A minibinder against a Phyllobacterium BrnT family toxin

A phenylalanine in a loop of the target, a BrnT family toxin from Phyllobacterium, marked one end of the binding site. Three side chains from the third helix of a 72-residue minibinder gathered around its ring, with a fourth reaching it from the next turn. The helix also lay across the target's strands, while the preceding binder loop ran along a strand edge.

Target sequence: MSKFEWDEEKAKRNLRKHGVAFEILDQFEFDTAIEWIDDRYDYGEERIIATAFAGNKLYRLVYTMRGFAPRAISLREANRKEVDEYVRAKKQNMD

Starting binder: MKKKKLTKEEIAFLTKVRLSPEEPTKEEIKKGIKILREFVESHKNPKTGHQIWKGEERMYFRMYIALLNMAQ

A model of the two together, with the target as the first chain:
């Protein structure tokens, strides 16, 4: 099973900025996540956005692949627009 | 939209590349990207670009991204 990797200094900044520890990724429900390729910018690498529950809260994860290992870039609680988007996507897949 | 199913031969090739201790060659990267692009595109929601990946499908999506990064 591929476990998420991250830079510890980036994890500290993410916790300070968003109040979310990267360790919560152990609870991230990828099987019910919605994911898409982040094409808003040319980051010099491909990045993926995933929205999914970890526990009782919905989160937005940005990650990439380094080799064949997933690497977390940022993690925060989903905002209202992202919650609405998640609900819509789940309804479309149920129908 | 017709979801692509990977053939037995495609699965064997992709498995070899993913599990090999050696870095993929340029030819392996190109071939893997071609196979996985078709797979990923056939699983996207065409209106939103969103995907929900379950089980081994997520591994193939992530492998696609990994190979794209290696190709850069």

Every structure and binding outcome here was computed, and none was measured. Each mutation was made in the binder and compared with the reference, the best design up to that point.

1. R62Q changed a helix 3 arginine that hydrogen-bonded to target Y63 and lay against M65. Predicted binding was diminished by it. The glutamine kept both contacts and added packing on Y63, so the contacts did not explain the loss. Arginine's charge may have suited this rather acidic surface.

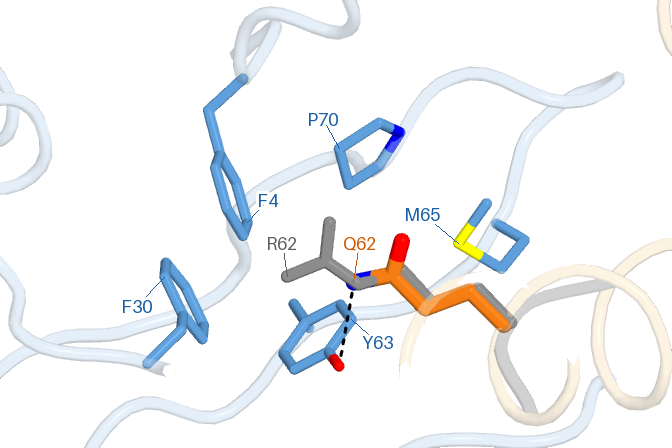
R62Q near target F30, Y63 and M65, with the old side chain gray, the new one orange and target residues blue. Dashes in these pictures mark polar contacts in a single prediction; the discussion ignores those that don't recur across predictions.

2. R58L replaced another helix 3 arginine, which formed a salt bridge with target D31, hydrogen-bonded to the F30 backbone and packed on both. With leucine swapped in, the design ended up a weaker predicted binder. L58 touched only target E35, and the loss of both polar bonds was the likely cost.

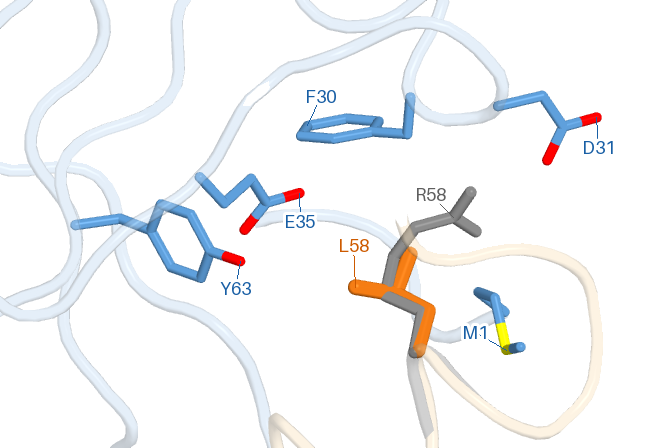
R58L with target F30, D31 and E35.

3. I52T altered a loop isoleucine resting on target I34, K90 and N93. The prediction was that binding stayed about the same. Threonine only brushed those residues and A33, suggesting that close packing here was dispensable.

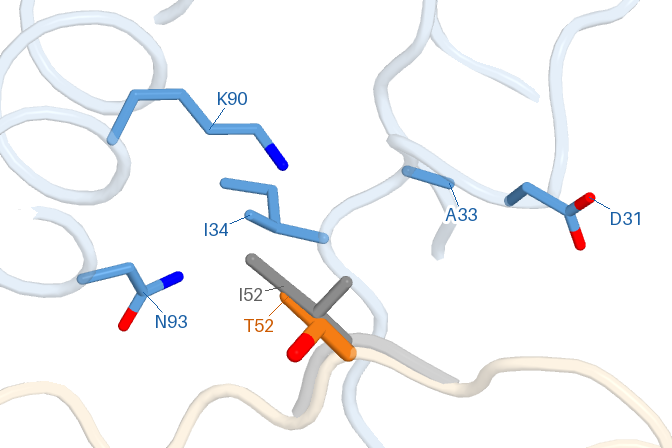
I52T with target A33, I34, K90 and N93.

4. Q72M changed the C-terminal glutamine, which hydrogen-bonded to target E46. Modelled binding was essentially unaffected. Methionine lay along target G44, E45 and E46 instead. Either packing made up for the bond, or the chain end contributed little.

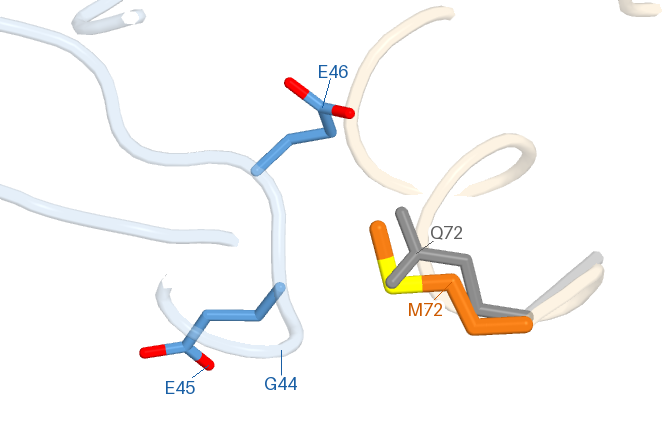
Q72M with target G44, E45 and E46.

5. H50I replaced a loop histidine that packed on target I34, W36 and E85 and hydrogen-bonded to E85. The swap gave a stronger predicted binder. Isoleucine kept I34 and W36 but gave up E85, and binder W53 eased away from target E35. A branched hydrocarbon probably suited that nonpolar pair better than a polar ring did. This mutant became the reference.

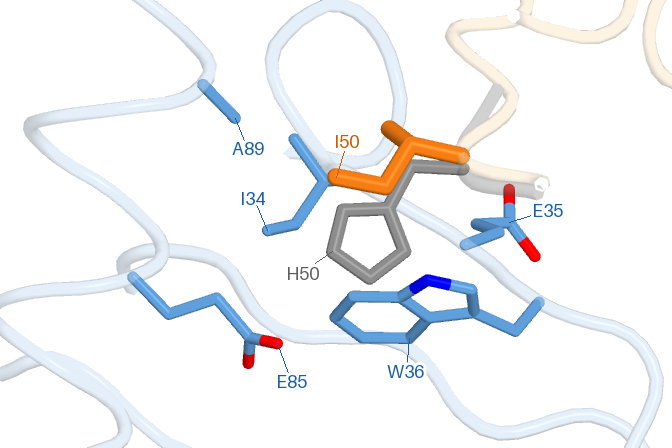
H50I with target I34, W36, E85 and A89.

6. N69Y changed a helix 3 asparagine that hydrogen-bonded to target T64 and the backbones of E46 and M65, while packing on E45 and E46. The calculation indicated far weaker binding. Tyrosine made none of those bonds and merely rested on target G44 and E45. Its ring was presumably too large for a spot where a small amide could satisfy several partners.

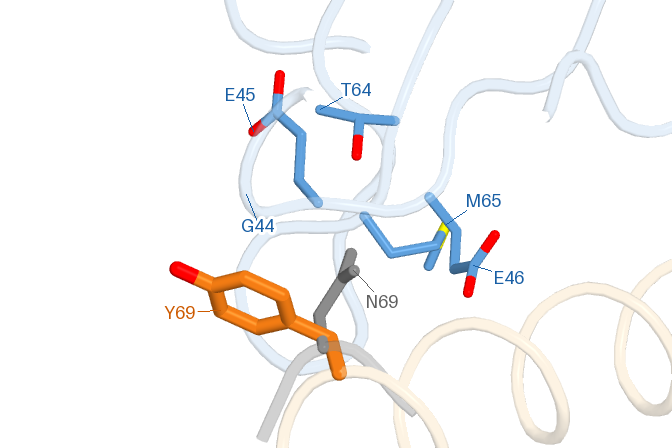
N69Y with target G44, E45, E46, T64 and M65.

7. F61E replaced the helix 3 phenylalanine covering target I37 and I48. Binding was predicted to be diminished. Glutamate kept only I48 and sat near the like charge of target E35. Binder Y64 picked up I37 and binder R58 paired with E35, but these apparently could not make up for losing the ring.

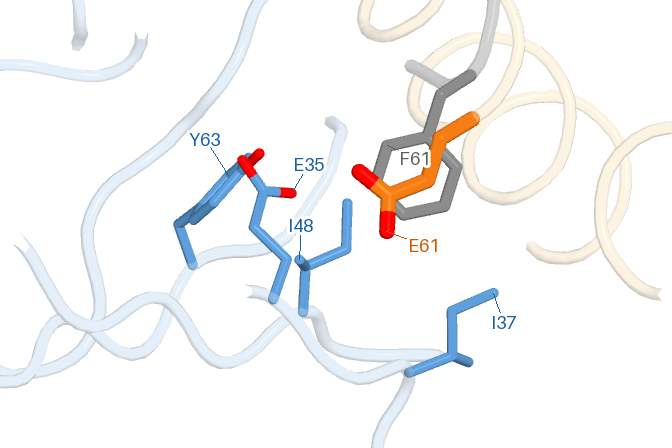
F61E with target E35, I37 and I48.

8. I52D returned to the loop isoleucine, which in this reference touched target I34 and N93. With aspartate there, the design was a far weaker binder in the model. Yet D52 gained a salt bridge to target K90 and a hydrogen bond to N93. Meanwhile, binder R58 lost its salt bridge to target D31. That loss, or the cost of stripping water from a carboxylate beside target I34, may have outweighed the gains.

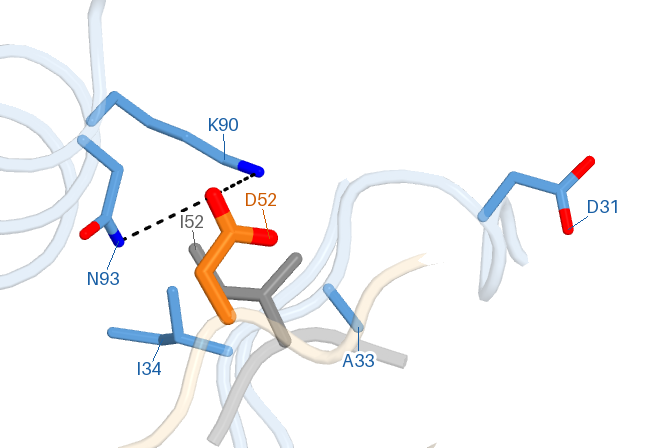
I52D with target D31, I34, K90 and N93.

9. M63V shortened a helix 3 methionine lying against target F68. The prediction left binding about where it was. Valine still reached the ring, so a smaller nonpolar group seemed sufficient, even though binder I50 slipped off target W36.

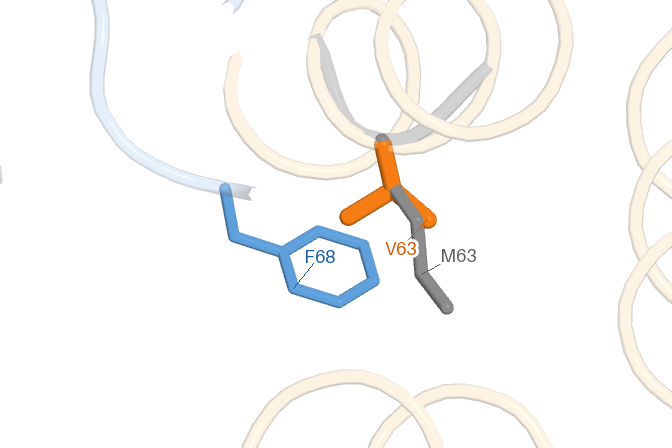
M63V with target F68.

10. R58E reversed the charge of the arginine that held target D31 and the F30 backbone. Computed binding was greatly diminished. Glutamate packed on target F30 and E35 but made neither polar bond. Its negative charge, close to that of E35, probably added repulsion to the loss.

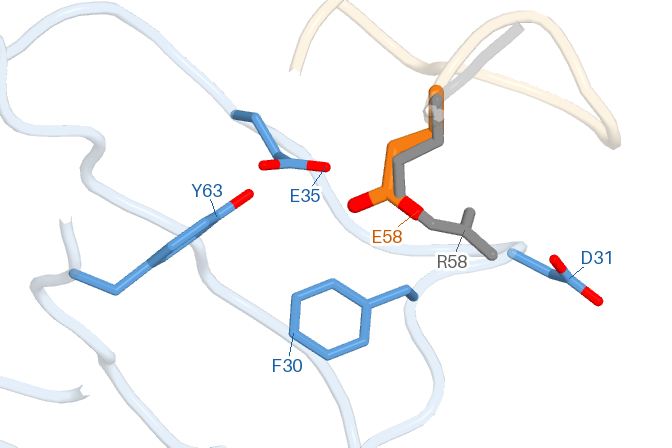
R58E with target F30, D31 and E35.

11. W53L changed a loop tryptophan that only grazed target F30, D31 and E35. Swapping in leucine produced a stronger predicted binder. L53 was just as loosely engaged, skimming target F30, D31 and A33, although binder Q51 now packed on target E35. The contacts explained little, but shedding bulk may have let the loop settle. The reference now carried H50I+W53L.

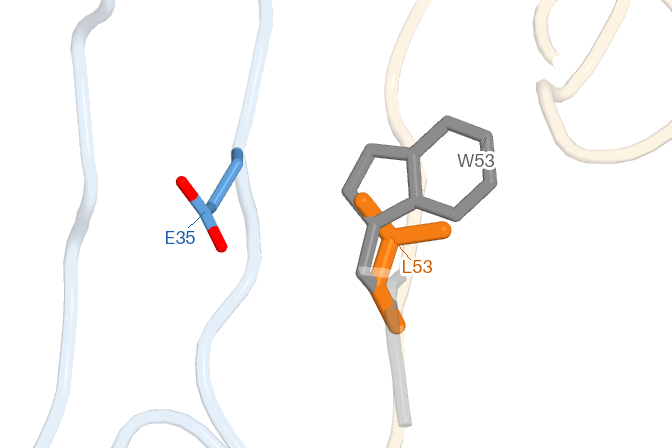
W53L with target E35.

12. F61L revisited the phenylalanine over target I37 and I48. The model indicated that binding became much weaker. Leucine touched both isoleucines and binder Y64 joined in on I37, while binder Q51 lost its packing on target E35. Since glutamate had also fared worse here, the ring's broad, flat shape probably mattered, beyond hydrophobicity alone.

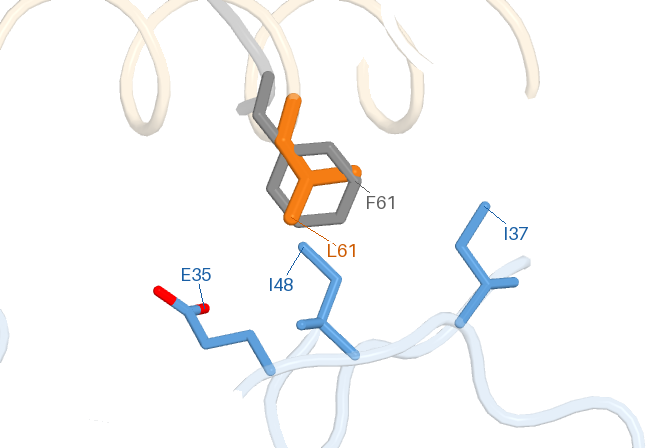
F61L with target E35, I37 and I48.

13. Q51M replaced a loop glutamine that packed on target E35 and shared a backbone-to-backbone hydrogen bond with it. Predicted binding was largely unaffected. Methionine lost the packing but kept the bond, and binder R58 gained a salt bridge to E35. The main chain seemed to do the work at this position.

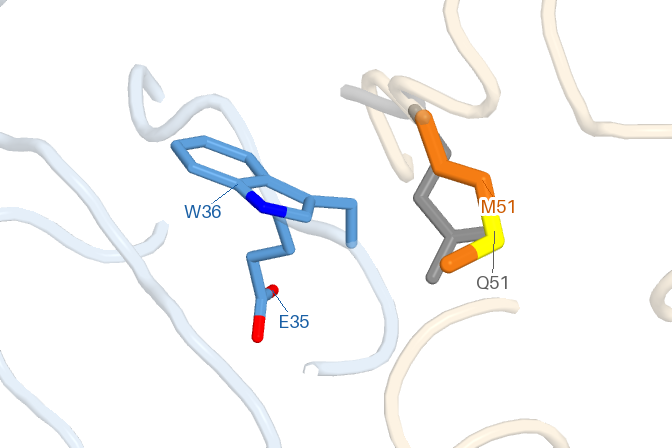
Q51M with target E35 and W36.

14. K54R exchanged a loop lysine at the fringe of target D31. The design ended up with about the same predicted binding as the reference. Arginine made only glancing contact with target D31 and N93, so keeping the charge at this peripheral spot apparently changed little.

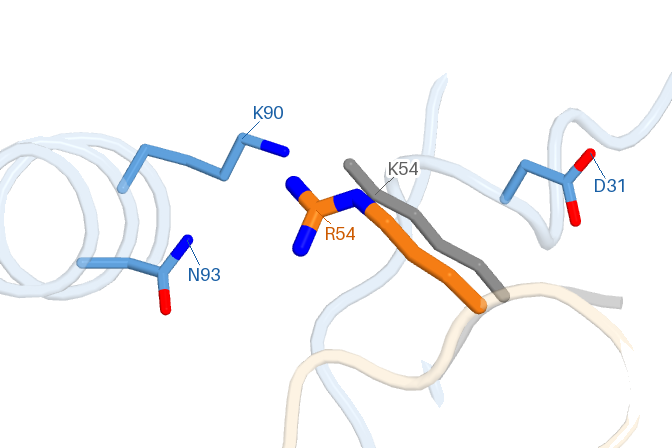
K54R with target D31, K90 and N93.

15. R58S cut back the arginine bonded to target D31 and the F30 backbone. The prediction was for far weaker binding. Serine reached neither and scarcely met target E35, while binder R62 traded its packing on target Y63 for F30. Nonpolar, acidic and small polar replacements had all lost ground, suggesting a need for both reach and positive charge.

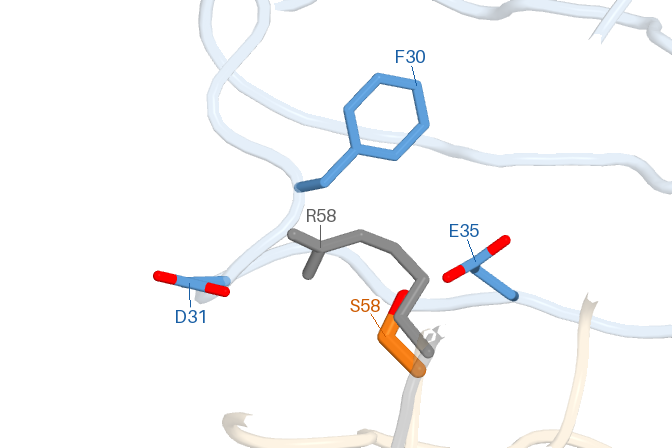
R58S with target F30, D31 and E35.

16. G49Y added a ring to a loop glycine that lay just within reach of target E35 and W36. Modelled binding was diminished by it. Tyrosine engaged them no better, and the only new contact was a distant hydrogen bond from binder Q72 to target E46. The contacts gave no reason for the drop, though the loop may have relied on glycine's backbone freedom.

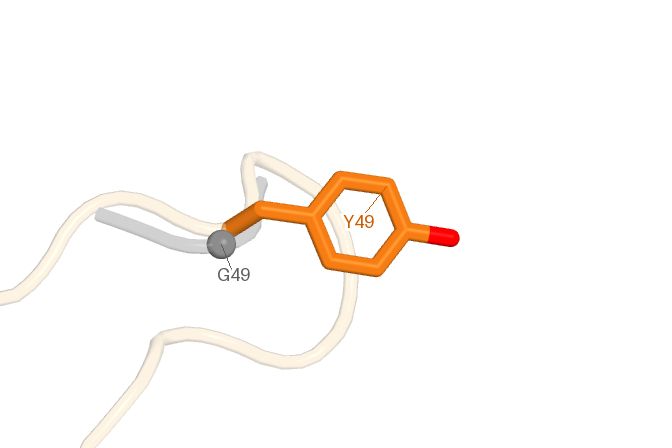
G49Y, with no target residue close enough to be drawn.

The best design was H50I+W53L, from mutant 11. It was predicted to bind far better than the start, with a confidently modelled interface.

Final binder: MKKKKLTKEEIAFLTKVRLSPEEPTKEEIKKGIKILREFVESHKNPKTGIQILKGEERMYFRMYIALLNMAQ

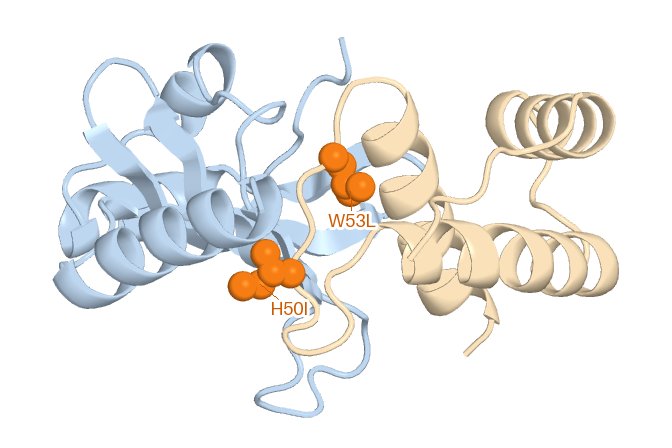
The final complex, with the target pale blue, the binder pale orange and the side chains at H50I and W53L as orange spheres.

For this target, the predictions favored three features on binder helix 3: arginine at 58 for target D31 and the F30 backbone, an aromatic ring at 61 over target I37 and I48, and a compact amide at 69 for target T64 and the neighbouring backbone. Arginine was also preferred to glutamine at 62, beside target Y63. Nonpolar binder residues surrounded target F68, although only position 63 was varied, and valine served as well as methionine.

In the binder loop, they favored isoleucine at 50 against target I34 and W36, leucine over tryptophan at 53, and glycine over tyrosine at 49. Positions 51, 54 and 72 tolerated the changes tried, as 52 did threonine. They argued against acidic side chains at 52, 58 and 61, a shorter residue at 58, leucine at 61 and a bulky ring at 69.